# Editing a minibinder against a cyclic nucleotide-binding domain protein

Our target was a cyclic nucleotide-binding domain-containing protein from Desulfovibrionaceae.

Target sequence: MSVETSEYQEHLEIIREVPYFSGLELEAQKLLAYLCVRETFAPGETVFNTGDVDQSAYFILKGQMEAFLDGVETPIQTFKDNDFVGALTLIGDSKRLFTLKATSESVCVRLTKDKFEKAREQYPEISNKFLKAAVNKISNREERFIAKYDIGCEGCKSTIGLTLI

Starting binder: SRRERRERLRAKLISARRSLQKLLNILKKILDNDDIDDDEQIELANDLEDRIQEVFVAFADLVRS

The predicted pose of the binder on its target:
Amino acid sequence: MSVETSEYQEHLEIIREVPYFSGLELEAQKLLAYLCVRETFAPGETVFNTGDVDQSAYFILKGQMEAFLDGVETPIQTFKDNDFVGALTLIGDSKRLFTLKATSESVCVRLTKDKFEKAREQYPEISNKFLKAAVNKISNREERFIAKYDIGCEGCKSTIGLTLI
Amino acid sequence: SRRERRERLRAKLISARRSLQKLLNILKKILDNDDIDDDEQIELANDLEDRIQEVFVAFADLVRS
Repeated sequence: MSVETSEYQEHLEIIREVPYFSGLELEAQKLLAYLCVRETFAPGETVFNTGDVDQSAYFILKGQMEAFLDGVETPIQTFKDNDFVGALTLIGDSKRLFTLKATSESVCVRLTKDKFEKAREQYPEISNKFLKAAVNKISNREERFIAKYDIGCEGCKSTIGLTLI
Repeated sequence: SRRERRERLRAKLISARRSLQKLLNILKKILDNDDIDDDEQIELANDLEDRIQEVFVAFADLVRS
């Protein structure tokens, strides 16, 4: 089995398991998997900076990344294996709100907005199901955050708690 | 005072999170009906991103305080 075939099948497995895409028809999932690219980041390497108009989503296959605010040395969020970063940039127009750096050697699967738009043009169901999944995921995270905050969870006070940043 | 500033920032963060919750509840109802076009979906996504940005900015202000 060629390396290219193995990567595609791995990307397809990711697309089929990620909540934003798991409900799509198989042919739509196959196209998204085909459009994804693999990227590797060295320890200390910056993935994107605050203010970048970087319209990509990253799935972390292996590794660890940290989000930083300008002027703050302590990370506001840690991402690791199976985390999906930046999903809303695929349909919105936002700029990056934080700097993301790899803290260990990291392998990601990246989907750019341009490639996502190509898939949406061919399979219109993608946009609606994507936004619905995003709203549900954020809502579930906010509900859990508020529940923990109401009972005095100290760790909750020191984190952003948002899945999509 | 420093404590007063942090209390104002915490209140701003709580207010921003409540605004986000209200929008999420509205979006759930809209999206459950399934009849919105691509332009409307993009608009709704941008509204959601704006609210998330407001929460993020309020959080960042509190962290830096």

The structures came from models and the binding effects were predicted from them, so nothing here was measured.

## Design 1

We began with leucine in place of Gln21 on the binder's first helix and, on its second, isoleucine in place of Gln41 and tryptophan in place of Phe59. The predicted effect was stronger binding than at the start.

Leu21 shifted from the target's Ile146 to Glu143. Ile41 kept the glutamine's neighbors and added target Leu131, while Trp59 reached target Leu69 and hydrogen-bonded to the Ser158 backbone. Extra nonpolar packing plausibly helped, though no single edit can take the credit. We carried all three forward.

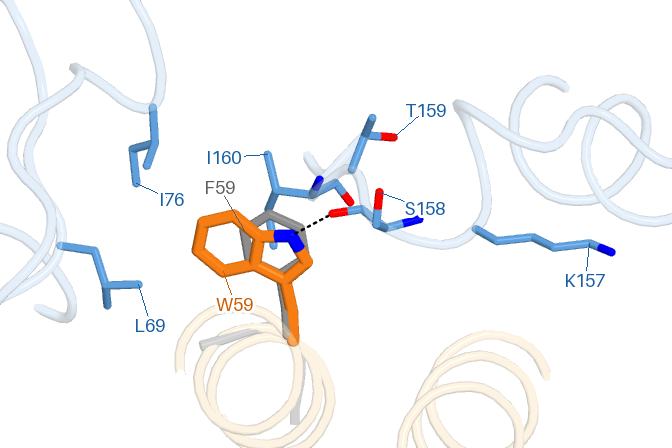
Tryptophan in place of Phe59 near target Leu69, Ile76 and Ser158, with the old side chain gray, the new one orange and target residues blue. The close-ups each come from a single predicted structure, whose polar contacts are dashed; a bond that most other predictions lack is treated as absent in the text.

## Design 2

Next came arginine in place of Asn25 and isoleucine in place of Glu49. Against the best design so far, the computed effect was favorable.

Position 25 only grazed the target either way. Glu49 had hydrogen-bonded to the target's loop from Gly92 to Ser94; Ile49 gave that up, stayed against Leu88 and Gly92, and reached Ile165. Burying a carboxylate is costly, so a hydrocarbon may suit this spot better. With both edits kept, this became the best design so far.

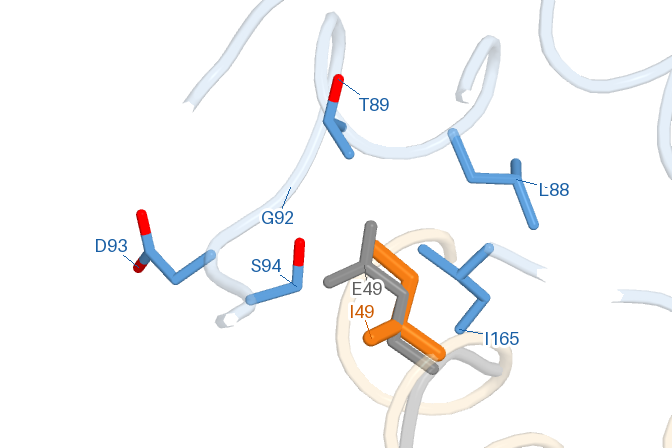
Isoleucine in place of Glu49, with target Leu88, Gly92, Ser94 and Ile165.

## Design 3

With aspartate in place of Lys28 and glutamate in place of Asp38, affinity was estimated to be lower than that of the best design so far.

Lys28 had rested on target Asn136 and hydrogen-bonded to Ser139, whereas the short aspartate hardly reached the surface. Glu38 preserved the salt bridge to target Arg120 and the hydrogen bond to Ser127, so suspicion fell on position 28.

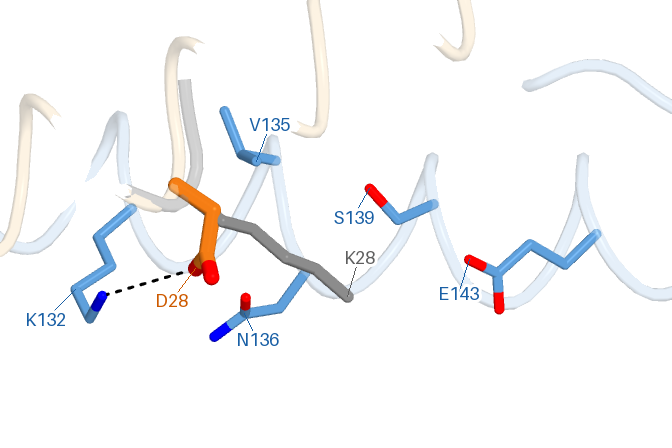
Aspartate in place of Lys28, with target Asn136, Ser139 and Glu143.

## Design 4

Now take glutamate in place of Asp38 with leucine in place of Ile42. This binder was expected to bind about as avidly as the best design so far.

The longer acid still paired with target Arg120, and leucine lay against target Ile91 as isoleucine had. We kept neither edit, but the tie strengthened the case against Asp28 in the previous design.

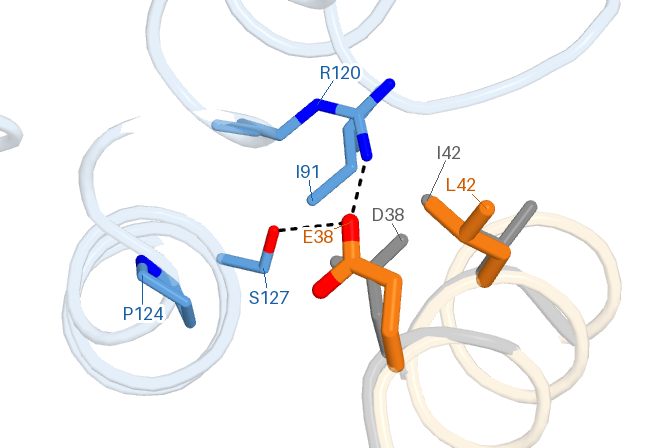
Glutamate in place of Asp38 and leucine in place of Ile42, with target Ile91, Arg120 and Ser127.

## Design 5

Put simply, tyrosine in place of Leu20 and phenylalanine in place of Leu21 made the modelled binder stick less tightly than the best design so far.

Tyr20 left target Glu142 and merely brushed Ile138. Phe21 kept Glu142 but lost Glu143 and Ile146, and the salt bridge from binder Arg17 disappeared. Rigid rings may fit this target helix less well than leucines.

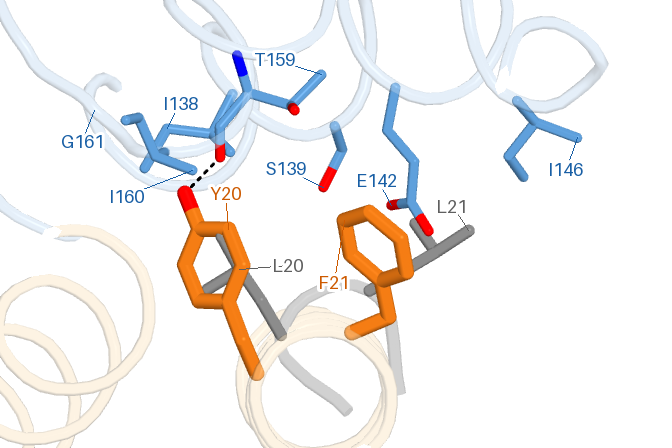
Tyrosine in place of Leu20 and phenylalanine in place of Leu21, with target Ile138, Glu142 and Ile146.

## Design 6

Here we had alanine in place of Leu24, valine in place of Leu27 and lysine in place of Gln53. Predicted binding was on par with the best design so far.

Ala24 retained only Ile138 from the leucine's broad patch on the target, and Lys53 lost target Ile165. Val27 added target Leu131, however, and binder Ile14 and Arg17 both picked up Ile146. Gains may have offset losses, and we left these edits behind.

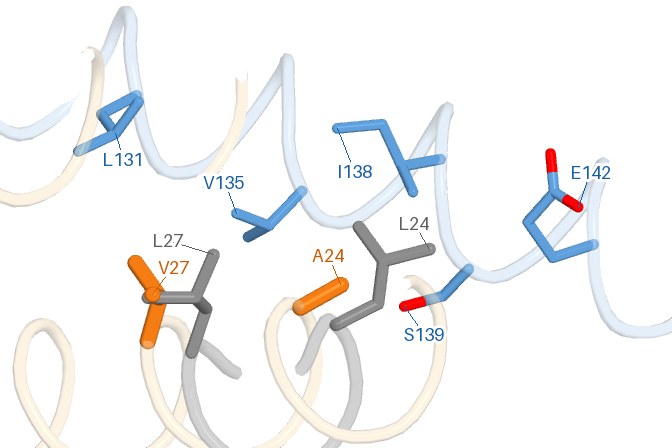
Alanine in place of Leu24 and valine in place of Leu27, with target Leu131, Val135 and Ile138.

## Design 7

For valine in place of Ile14 and glutamate in place of Ile49, the predicted effect was weaker binding than in the best design so far.

The shorter Val14 lost the target's Phe145 and Tyr149. Glu49 recovered its hydrogen bonds to the target loop but surrendered Ile165. This agreed with design 2 in suggesting that packing mattered more here than those bonds, although the valine could share the blame.

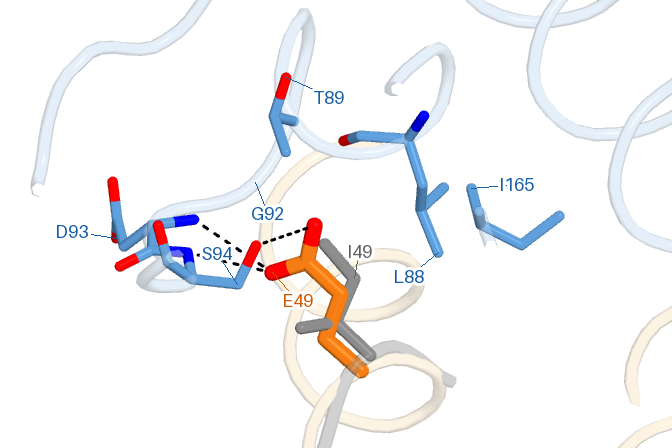
Glutamate in place of Ile49, with target Leu88, Asp93, Ser94 and Ile165.

## Design 8

We then came to glutamate in place of Arg18, serine in place of Leu31 and threonine in place of Ile52. Relative to the best design so far, the computed effect was unfavorable.

Reversing the charge at 18 removed a salt bridge to target Asp150. Ser31 lost target Leu131 and Val135, and Thr52 only skimmed Ile165, where isoleucine had packed. Any of these losses could have mattered.

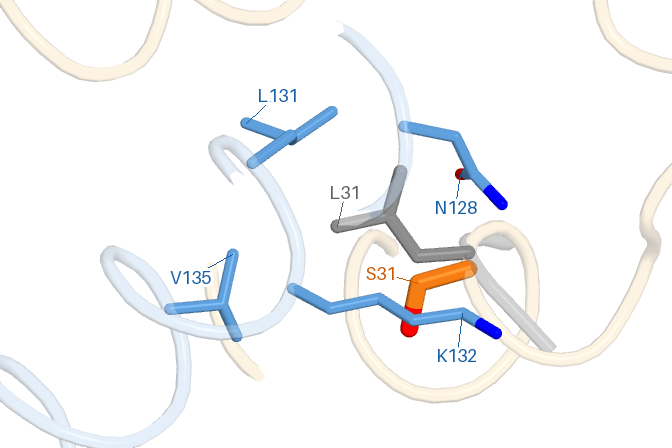
Serine in place of Leu31, with target Leu131, Lys132 and Val135.

## Design 9

With tyrosine in place of Ile41 and glutamate in place of Ala60, estimated affinity fell below that of the best design so far.

Tyr41 left target Asn128 but added Ile91 and Arg120, while binder Leu31 lost target Val135. Glu60 put a charge against the target's nonpolar Leu69. Perhaps the ring disturbed its neighbors, or the acid was poorly accommodated; the contacts did not settle it.

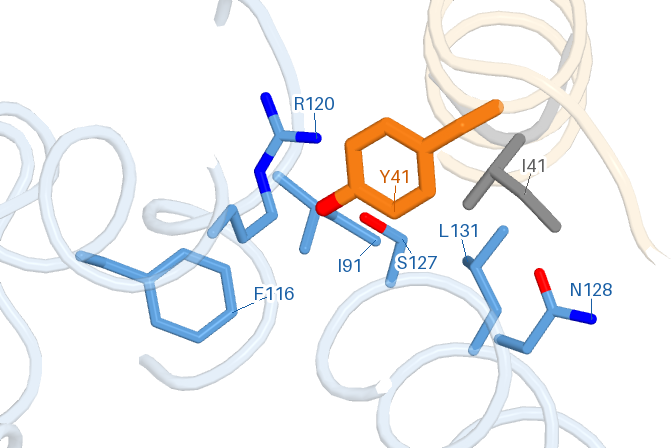
Tyrosine in place of Ile41, with target Ile91, Arg120, Ser127 and Leu131.

## Design 10

Consider tyrosine in place of Arg18, lysine in place of Leu31 and tyrosine in place of Arg64. This binder was expected to bind less avidly than the best design so far.

Tyr18 had no steady partner, and Lys31 lost the leucine's packing while sitting near the target's like-charged Lys132. Tyr64 traded a hydrogen bond to the target Asp70 backbone for contact with Val72 and Ile76, apparently without making up the difference.

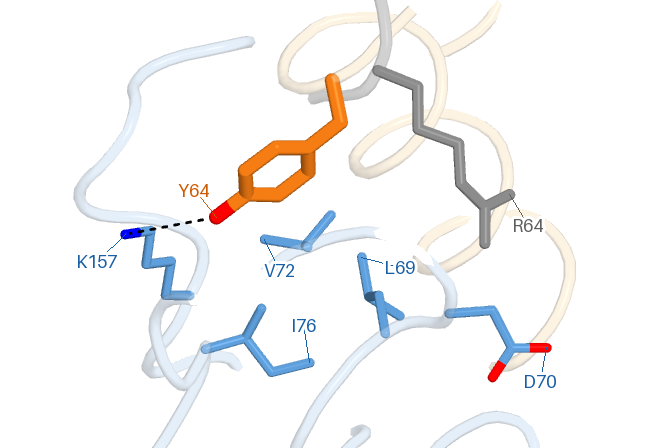
Tyrosine in place of Arg64, with target Leu69, Asp70, Val72 and Ile76.

## Design 11

Glutamate in place of Leu21 and alanine in place of Leu31 gave a looser predicted hold than the best design so far.

Glu21 kept target Ile146 but lost Glu142 and Glu143, which would tend to repel it. Ala31 stayed on target Lys132 but no longer reached Leu131 or Val135. Like serine and lysine before it, alanine left that nonpolar patch uncovered, though none was tried alone.

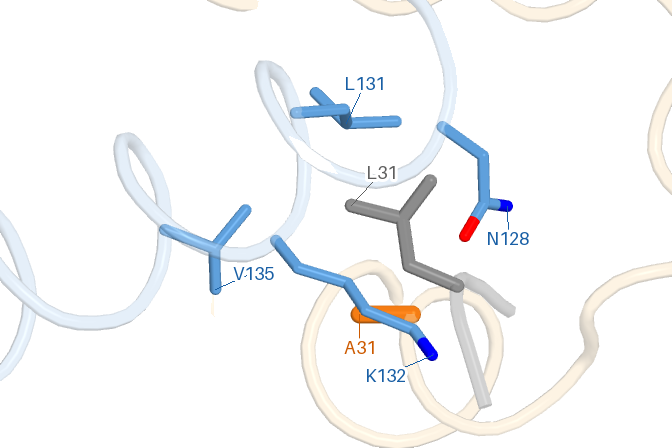
Alanine in place of Leu31, with target Leu131, Lys132 and Val135.

## Design 12

This design had leucine in place of Ile14, glutamine in place of Asn46 and tyrosine in place of Trp59. Its computed binding roughly matched the best design so far.

Leu14 kept target Tyr149 while losing Phe145, and Gln46 preserved the hydrogen bond to the target Asp93 backbone. Tyr59 still covered target Ile76 and Leu162, exchanging Leu69 for Thr159. Similar chemistry seemed to do a similar job, and we carried nothing forward.

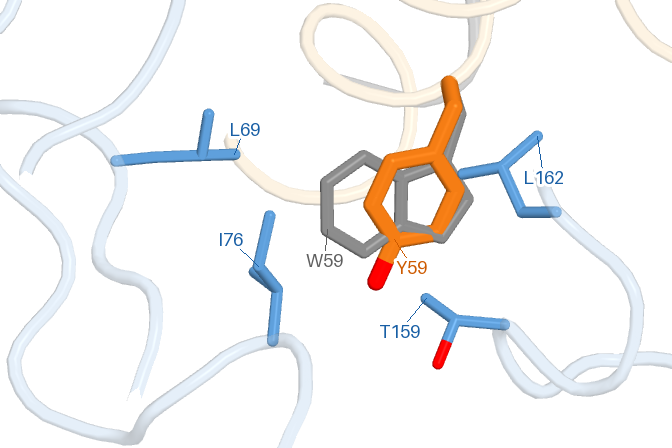
Tyrosine in place of Trp59, with target Leu69, Ile76, Thr159 and Leu162.

## Design 13

The predicted effect of leucine in place of Arg17, histidine in place of Leu24 and valine in place of Ala60 was weaker binding than in the best design so far.

Leu17 could still pack on target Phe145, but could form neither the salt bridge to Glu142 nor the hydrogen bond to the Gly161 backbone. His24 lost target Ile138 and Glu142, and Val60 stayed on Leu69. Since an earlier design tolerated alanine at 24, the missing arginine was a reasonable suspect.

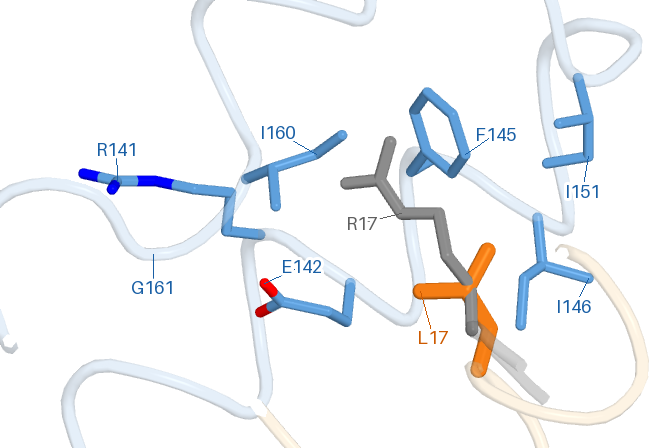
Leucine in place of Arg17, with target Glu142, Phe145, Ile146 and Gly161.

## Design 14

Next were phenylalanine in place of Leu21, serine in place of Asn46 and valine in place of Arg64. The computed effect, against the best design so far, was unfavorable.

Phe21 again covered less than leucine, this time only target Ile146. Ser46 lost the hydrogen bond to the target Asp93 backbone, probably being too short. Val64 could not replace the arginine's bond to target Asp70 and scarcely met Leu69.

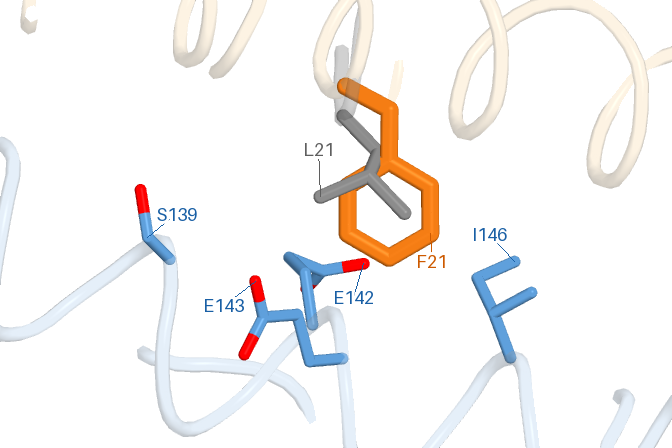
Phenylalanine in place of Leu21, with target Glu142, Glu143 and Ile146.

## Design 15

With threonine in place of Asp38 and valine in place of Ala45, affinity was estimated to be lower than that of the best design so far.

Thr38 lost the links to target Arg120 and Ser127 that either acid had supplied, suggesting that the negative charge mattered. Val45 kept alanine's target partners, Ile91 and Leu131, but binder Ile42 came off Ile91, so crowding may have contributed too.

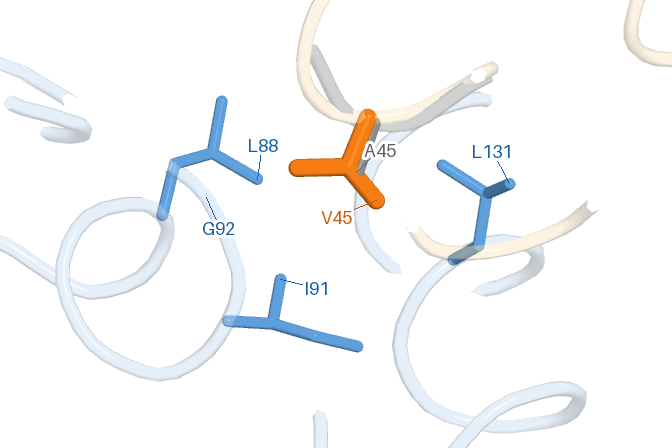
Valine in place of Ala45, with target Leu88, Ile91 and Leu131.

## Design 16

Phenylalanine in place of Leu27, proline in place of Asp32 and arginine in place of Gln53 made the modelled binder stick less tightly than the best design so far.

Phe27 gained nothing beyond target Val135. Arg53 kept target Leu97 and lost Ile165, as lysine had in a design that tied. Position 32 hardly met the target either way, so direct contacts explained little. Proline, which lacks a backbone amide hydrogen, may have disturbed the binder's first helix.

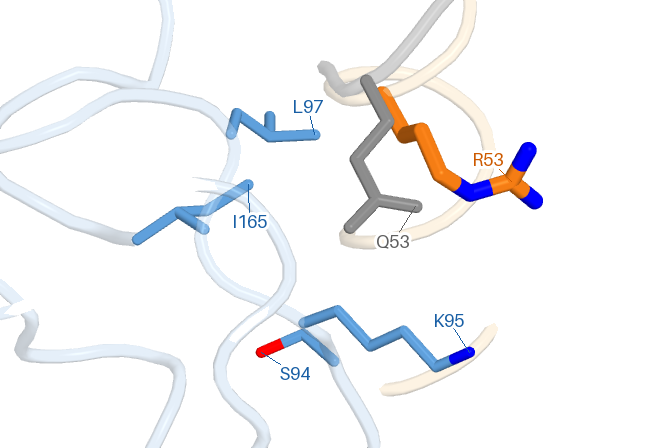
Arginine in place of Gln53, with target Lys95, Leu97 and Ile165.

## What this target wants from a binder

The overall best was design 2, carrying Leu21, Arg25, Ile41, Ile49 and Trp59. It was predicted to bind far better than the start, with a confidently modelled interface.

Final binder: SRRERRERLRAKLISARRSLLKLLRILKKILDNDDIDDDEIIELANDLIDRIQEVFVAWADLVRS

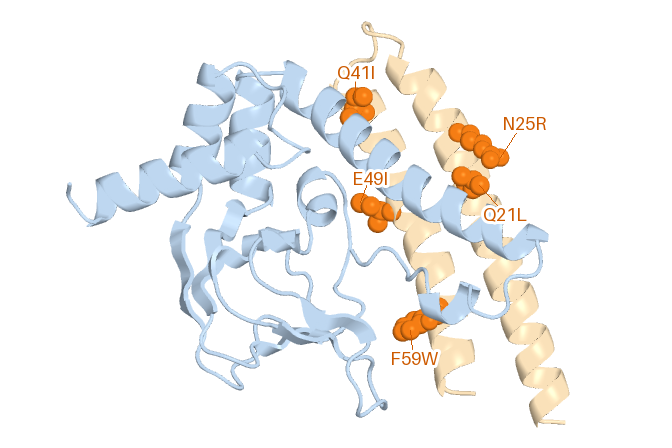
The whole final complex, with the target pale blue, the binder pale orange and side chains that differ from the start as orange spheres.

Because the edits came in groups, these lessons are inferences. On the binder's first helix, the predictions favored leucine at 21, against target Glu142, Glu143 and Ile146, and at 31, over Leu131 and Val135. They favored isoleucine or leucine at 14, by target Tyr149. Around that packing, they preferred arginines at 17 and 18 for target Glu142 and Asp150, and lysine at 28 near Ser139.

On the second helix, they favored an acid at 38 for target Arg120, isoleucine at 41 by Leu131, and isoleucines at 49 and 52 by Ile165. Position 46 suited an amide reaching the target Asp93 backbone. Tryptophan or tyrosine at 59 covered target Ile76, alongside binder Phe56, which was never varied.

The predictions went against designs with small or charged residues at 31, acids at 21, 28 or 49, rings at 20, 21 or 41, or proline at 32. Overall, they favored well-fitted nonpolar side chains with complementary charges around them, and extra bulk alone was no guarantee of a gain.